Interviewer: The starting design is a nanobody against a nucleotidyltransferase domain-containing protein from a Planctomycetota bacterium.

The target sequence is: MQNISSVNELLNELKERLAATYGDRLDAVVLFGSEVRGDARADSDIDLLVVLRGPMDDYGIELERSLAAVYPVALRVERRVSVKLLGRRDYEQGDSPLVREVRRTGVAA

The starting nanobody is: QVQLVETGGGLVQPGGSLRLSCTASGFTFSLYRVTWYRQAPGKQRELVAVISDNGDETNYTDSVRGRFTISRDNTKNMVYLQMNSLKPEDTAVYYCNVNVWVSWGQGTQVTVSS

Here is the predicted structure of the unmutated complex.
Amino acid sequence: MQNISSVNELLNELKERLAATYGDRLDAVVLFGSEVRGDARADSDIDLLVVLRGPMDDYGIELERSLAAVYPVALRVERRVSVKLLGRRDYEQGDSPLVREVRRTGVAA
Amino acid sequence: QVQLVETGGGLVQPGGSLRLSCTASGFTFSLYRVTWYRQAPGKQRELVAVISDNGDETNYTDSVRGRFTISRDNTKNMVYLQMNSLKPEDTAVYYCNVNVWVSWGQGTQVTVSS
Repeated sequence: MQNISSVNELLNELKERLAATYGDRLDAVVLFGSEVRGDARADSDIDLLVVLRGPMDDYGIELERSLAAVYPVALRVERRVSVKLLGRRDYEQGDSPLVREVRRTGVAA
Repeated sequence: QVQLVETGGGLVQPGGSLRLSCTASGFTFSLYRVTWYRQAPGKQRELVAVISDNGDETNYTDSVRGRFTISRDNTKNMVYLQMNSLKPEDTAVYYCNVNVWVSWGQGTQVTVSS
């Protein structure tokens, strides 16, 4: 059974850290996958989508930036955080397996 | 166009009840988990209640458990939040959302005051 209070706490901290990193570029922070469905195991990754305004310049740099931002949360909860990045347009208009899963299971901060 | 519209808010006394509605257009609601959120002035938006795509599973944040009931009617493309025993701390703008690609609606204001 999903514990909504703990999901709220997790999302709030992740959003605060990512907002400090990206400022106005941060469009959305989305928790998705097994953590939201309620079938996460102790060794499951926490699946996170970071949506940025405008096109991304260098995916690898943006990914490293996101991972650095969420790492203190990952240490505190003793779980890996798996980050995916999308631009706003790709997120709204895409039909990839990732976008489909986020549509089915995602919750936003 | 893909839209979510929240209705049913209003001013009510403590202990009162309201029923919120979420109407979707431009997509099939029955494919999605639907979540009600709320945002009080000066606070971050928080999850309140969630309902699975077919309605079999529901969950609530601790502060509303036992007072609020989420439900859905997939034949009408609607989701509801029945709010009973309202308290001043329930005062907020309430939003529904299916996931993050659908933009947030304007929400519906709930004010609990004597």

How does it sit on the target?

Designer: The structures here are predictions, and every outcome is computed from them rather than measured. Numbering is sequential along each chain, with no antibody scheme.

Much of the contact comes from the nanobody's framework. Its Q44, L47 and T61 lie along the target's N-terminal helix, while its Y37 hydrogen bonds to the backbone of target A108. Binder R45 sits near a like charge, target K15. From CDR2, V50 and N59 rest against target I4. Y32 in CDR1 and N99 in CDR3 meet target R103, and binder V100 and W101 lean on target Y91.

Interviewer: With that design as the reference, what does N99D do in CDR3?

Designer: It underperforms in silico. Asparagine lies against target R103 and hydrogen bonds to its backbone, whereas the aspartate variant cannot be placed reliably. Losing the amide donor and adding a charge may both hurt.

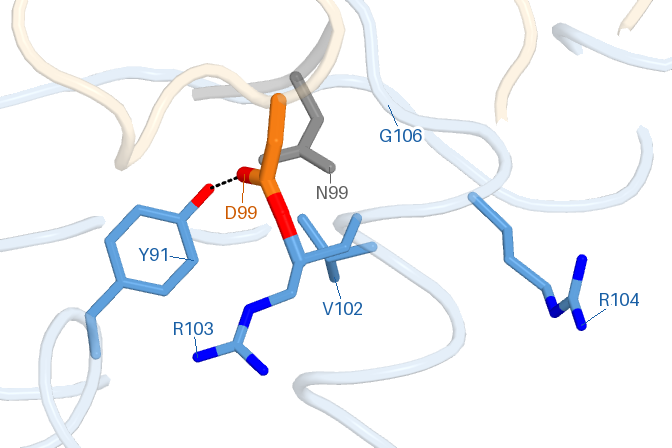
Binder N99D near target Y91, R103 and G106, with the old side chain gray, the new one orange and target residues blue. Only one of the repeated predictions is pictured each time, with dashes for its possible hydrogen bonds; the description keeps to bonds found in a majority of the models.

Interviewer: What about T35K in CDR1?

Designer: The calculation disfavors it. Threonine only grazes target V107, and with lysine the pose is uncertain. There may be no room there for a long, charged side chain.

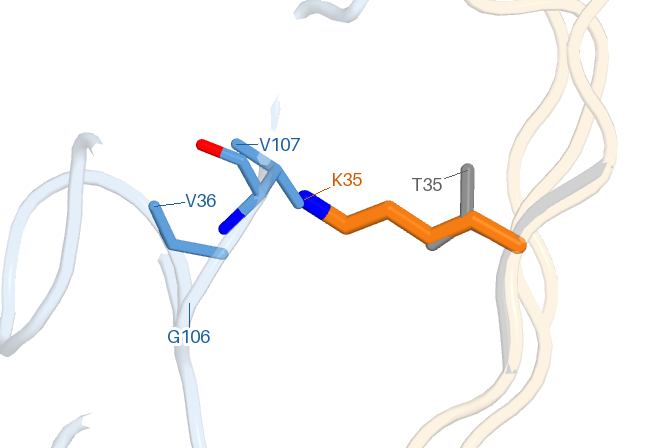
Binder T35K, laid onto the earlier design's pose, with target V36, G106 and V107.

Interviewer: And Y32W, in the same loop?

Designer: That variant comes out behind in the prediction. Tyrosine rests against target R103, but tryptophan yields no dependable arrangement, so blaming its bulk would be a guess.

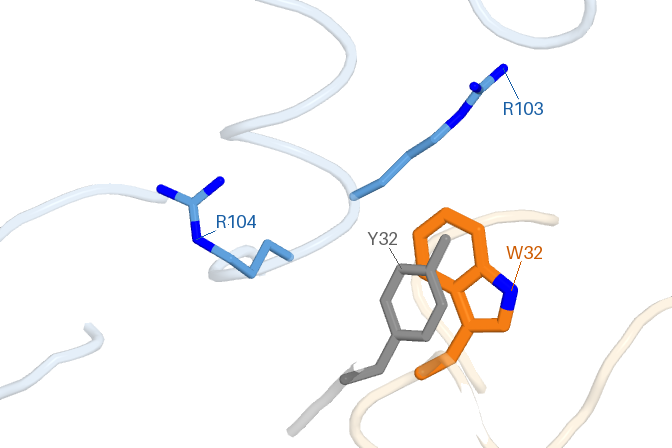
Binder Y32W beside target R103 and R104.

Interviewer: How does the neighboring substitution R33Y fare?

Designer: It is inferior by the score. Arginine brushes target Q2, V36, R104 and T105. The tyrosine variant has no trustworthy pose, and such faint starting contacts don't explain the loss.

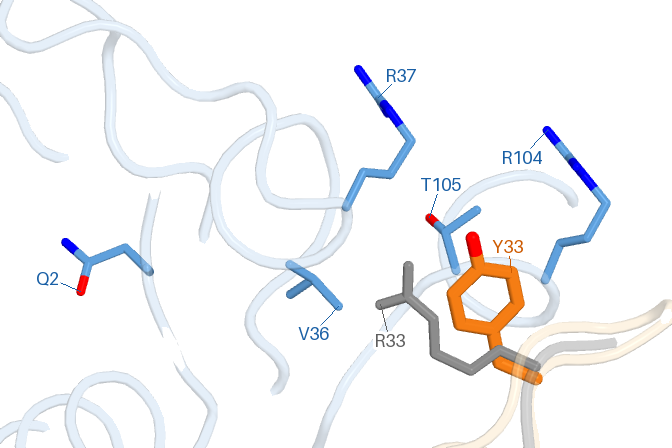
Binder R33Y with target Q2, V36, R104 and T105.

Interviewer: Back in CDR3, what happens with N99R?

Designer: It underperforms in silico. Where asparagine has its hydrogen bond to the backbone of target R103, arginine leaves the binder's placement unresolved. Taken with aspartate, this suggests that neither charge suits the site.

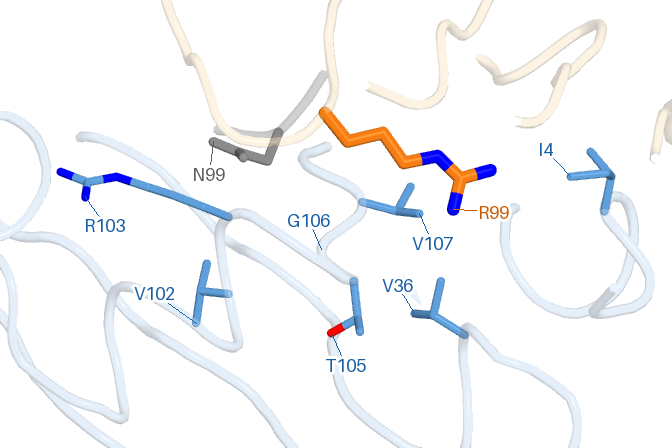
Binder N99R with target V102, R103, G106 and V107.

Interviewer: What about V102L, further along the binder's CDR3?

Designer: It comes out ahead in the prediction and becomes the reference. Valine has no consistent contact, but leucine reaches target V30 and Y91, and its backbone hydrogen bonds to target R88. Elsewhere, binder D62 gains a hydrogen bond to target S5. The extra carbon plausibly lets a nonpolar side chain cover a hydrophobic patch that valine falls short of.

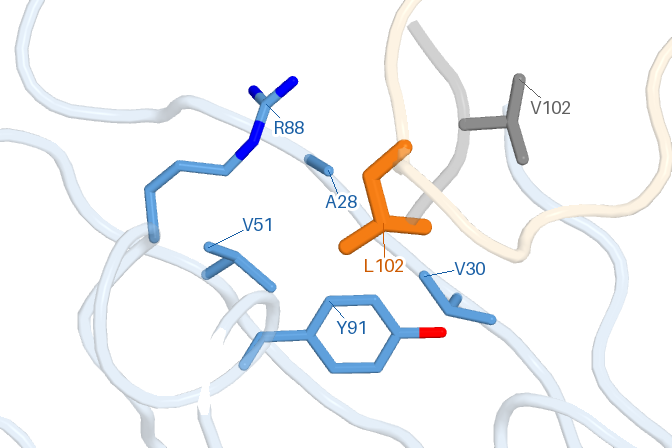
Binder V102L, with the old binder laid onto the new pose, near target V30, R88 and Y91.

Interviewer: With L102 in place, what does R33Y do?

Designer: It is about level by the score, so arginine stays. In this reference, arginine hydrogen bonds to the backbone of target T105 and G106. Tyrosine instead lies against target R104 and T105, with a backbone-to-backbone hydrogen bond to R104. Binder Y32 also gains contact with target R103, and binder Q44 hydrogen bonds to target N12 and E16. Gains and losses may cancel. Since this substitution is disfavored in the starting design, its effect seems to depend on the rest of the binder.

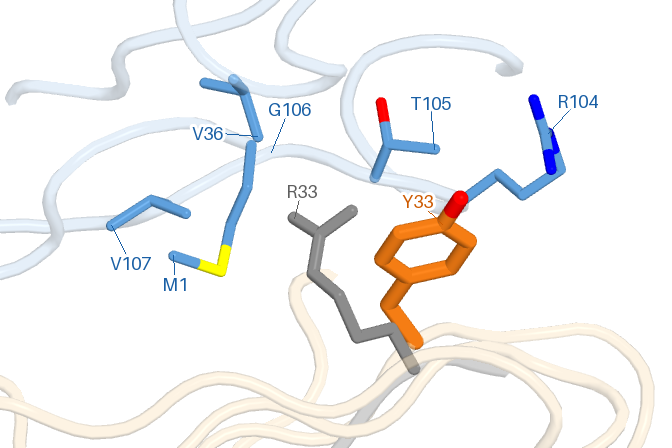
Binder R33Y with target R104, T105 and G106.

Interviewer: And L102G?

Designer: The calculation disfavors it. Glycine keeps neither leucine's packing against target V30 and Y91 nor its backbone hydrogen bond to target R88. That supports the idea that the side chain anchors this part of CDR3.

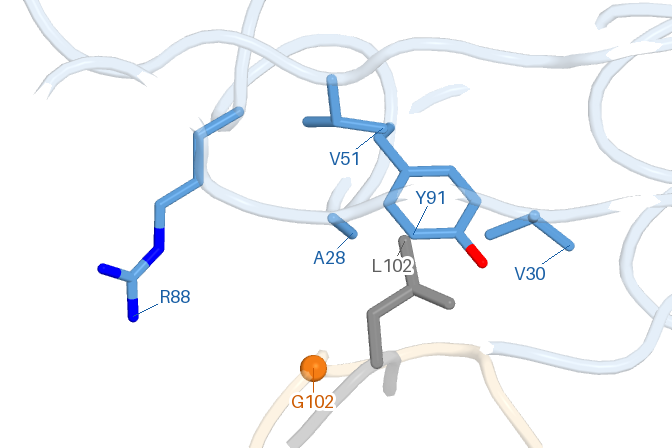
Binder L102G with target V30, V51, R88 and Y91.

Interviewer: What does N99M give?

Designer: It outperforms the reference in silico and is carried forward with L102. Asparagine here touches target G106 and hydrogen bonds to its backbone. Methionine gives up that bond but stretches across target V30, R103, G106, V107 and A108, keeping the backbone hydrogen bond to target Y91. Binder L102 also reaches target V51. A flexible, nonpolar chain seems to fill this largely hydrophobic site better than a short amide.

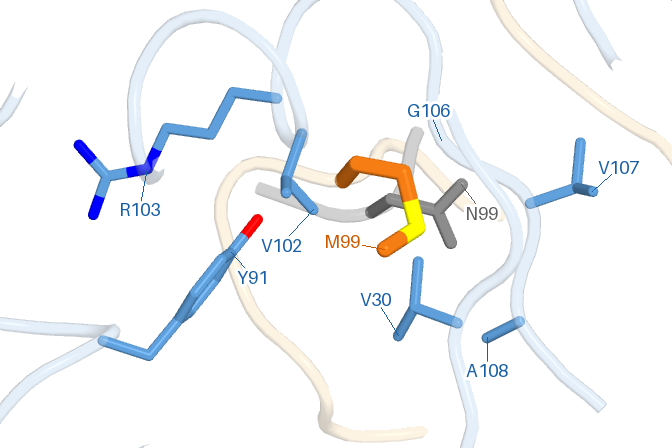
Binder N99M among target V30, Y91, R103, G106, V107 and A108.

Interviewer: How about L31D in CDR1?

Designer: It is superior by the score, so the reference now carries D31, M99 and L102. Neither leucine nor aspartate makes lasting contact with the target, which leaves the gain unexplained by the interface.

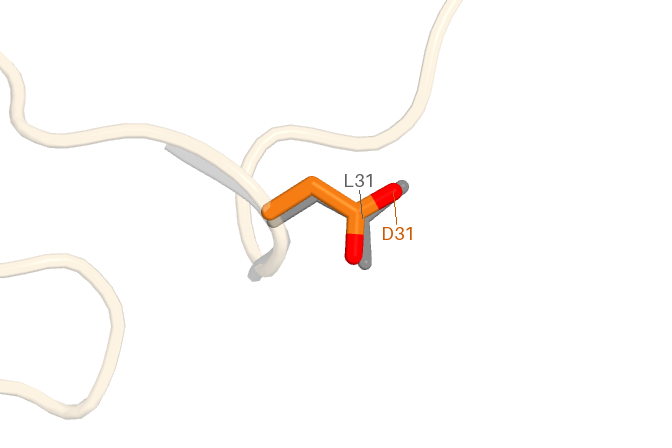
Binder L31D, with no target residue close enough to be drawn.

Interviewer: What happens with M99W?

Designer: It comes out far behind in the prediction. Tryptophan keeps the backbone hydrogen bond to target Y91 and still touches G106, V107 and A108, but it loses methionine's contacts with target V30, V102 and R103. The rigid ring probably cannot reach where methionine does. Other changes don't rescue it: binder Y32 meets target R103, binder R33 engages target V36, and binder R45 is no longer close to target K15.

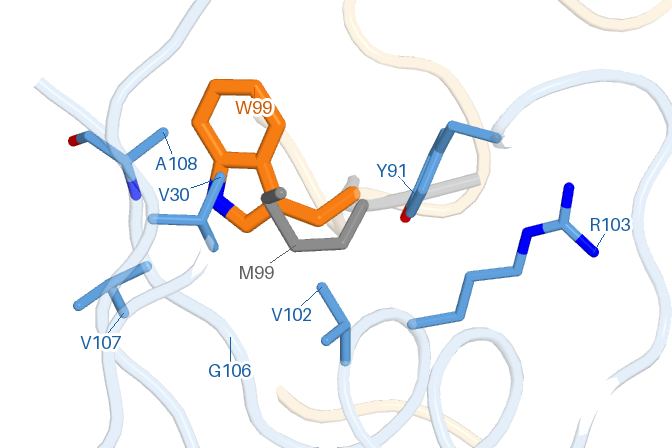
Binder M99W with target V30, Y91, V102, R103 and V107.

Interviewer: And V100Y, next door?

Designer: The calculation has no real preference, and valine stays. Either side chain only skims target Y91 and R103, so the ring adds little. Binder Y32 gains contact with target R103, without evident benefit.

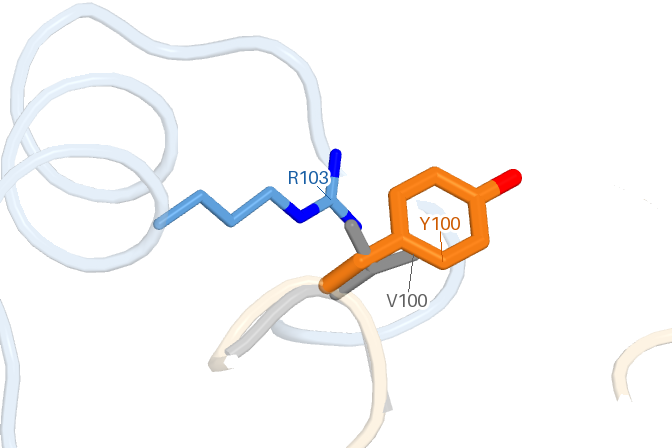
Binder V100Y beside target R103.

Interviewer: What does E57D do in CDR2?

Designer: It roughly ties in silico and is not kept. Neither residue holds a contact with the target, so shortening the side chain while preserving its charge probably disturbs little.

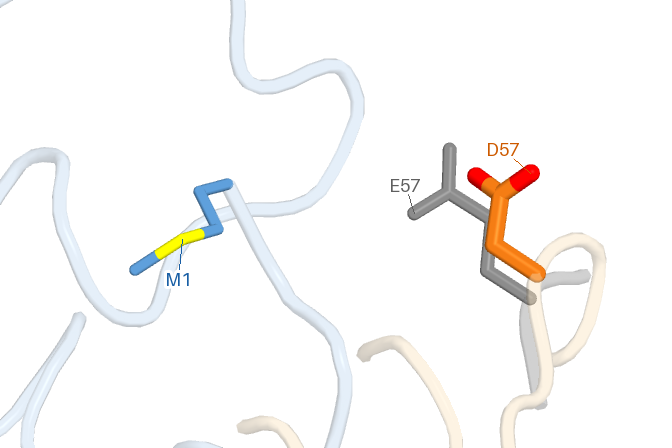
Binder E57D with target M1.

Interviewer: How does L102R fare?

Designer: It is strongly disfavored by the calculation. Leucine's packing against target V51 and Y91 disappears. Arginine forms a salt bridge with target D27, but it also brings its positive charge near target R53 and R88. Elsewhere, binder Y32 and V100 gain contacts and binder R45 parts from target K15, while binder R33 loses its hydrogen bond to target T105. Lost hydrophobic packing and the new repulsion likely outweigh the salt bridge.

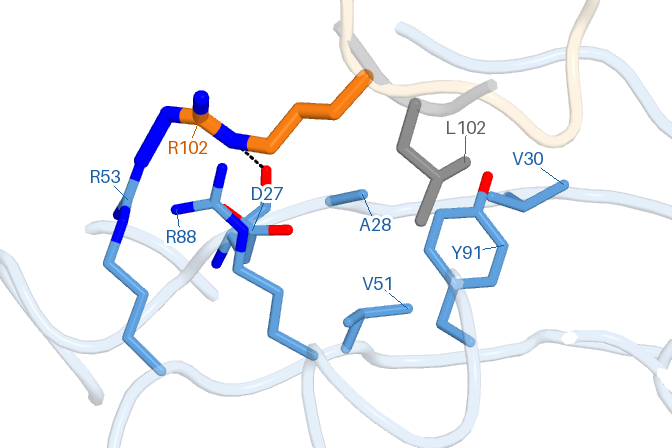
Binder L102R with target D27, V51, R53, R88 and Y91.

Interviewer: And L102H?

Designer: That variant is far inferior by the score. Histidine still touches target Y91 but loses target V51. A flat, polar ring appears to be a poor replacement for leucine's branched hydrocarbon on this patch.

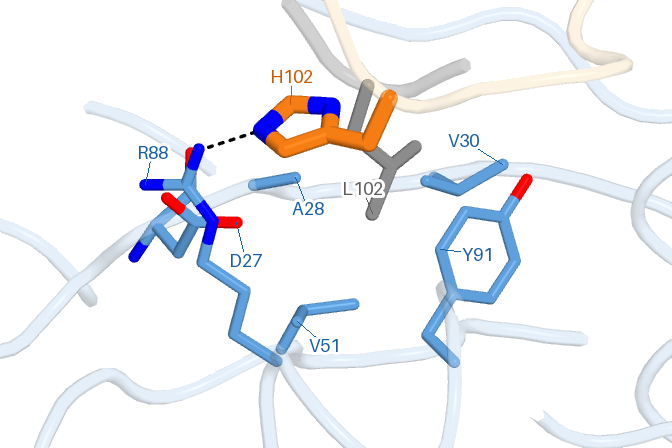
Binder L102H with target V30, V51, R88 and Y91.

Interviewer: What about N59Q in CDR2?

Designer: It comes out about even in the prediction, so asparagine stays. Both residues rest against target I4. Glutamine trades a hydrogen bond to the backbone of target Q2 for contact with target M1, and binder Y32 picks up target R103. The exchange looks balanced.

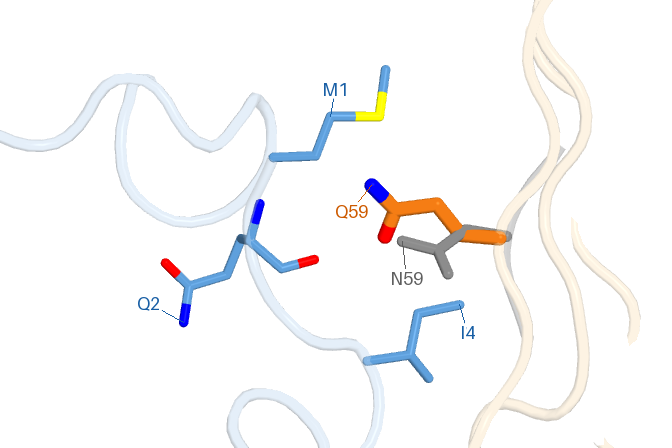
Binder N59Q with target M1, Q2 and I4.

Interviewer: What does M99N do to this reference?

Designer: It underperforms in silico, and methionine stays. Asparagine touches only target G106, hydrogen bonding to its backbone. Methionine's broad packing is gone, as is the backbone hydrogen bond to target Y91. The preference for methionine therefore holds with binder D31 present too.

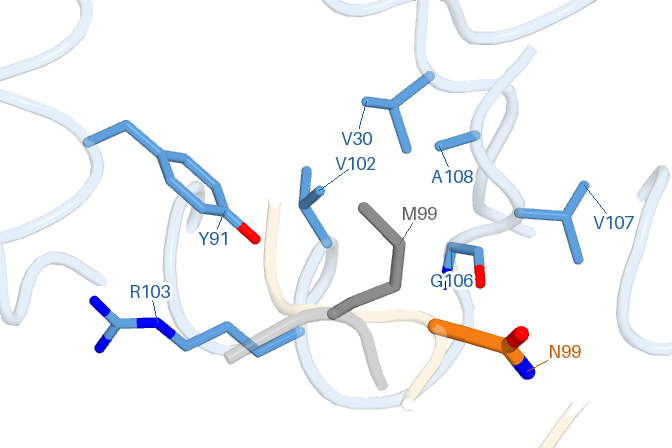
Binder M99N with target V30, Y91, V102, G106 and A108.

Interviewer: Which design is best overall?

Designer: The one combining L31D, N99M and V102L. It comes out far ahead of the start in the prediction, though confidence in its modelled interface is only moderate.

Its sequence is: QVQLVETGGGLVQPGGSLRLSCTASGFTFSDYRVTWYRQAPGKQRELVAVISDNGDETNYTDSVRGRFTISRDNTKNMVYLQMNSLKPEDTAVYYCNVMVWLSWGQGTQVTVSS

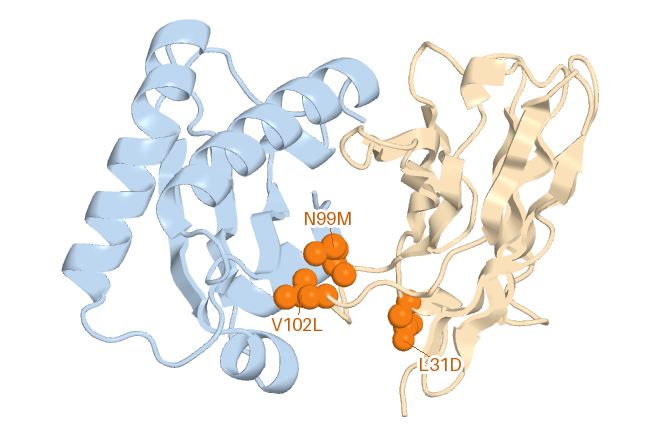
The whole final complex, with the target pale blue, the binder pale orange and the side chains that differ from the start as orange spheres.

Interviewer: So what does this target want from a binder?

Designer: The predictions favor well-fitted nonpolar side chains in CDR3, facing the target surface around V30, V51, Y91 and V107. That means a slender, flexible methionine at binder position 99 and a leucine at 102. They also favor aspartate over leucine at binder position 31, for reasons the contacts don't reveal.

Around that core, binder L47 lies against the target's N-terminal helix, and binder Q44, T61 and D62 hydrogen bond to it. Binder Y37 and W104 meet target A108, binder W101 rests on target E92, and binder S103 hydrogen bonds to target R88. No variant changes those positions, so their ideal side chains are unknown. Binder positions 57, 59 and 100 tolerate the substitutions tried, as does 33 once L102 is present.

The predictions disfavor charge or a bulky ring at binder position 99, and glycine, valine, histidine or arginine at 102, even when arginine finds a salt bridge. In the starting design, they also go against tryptophan at 32 and lysine at 35.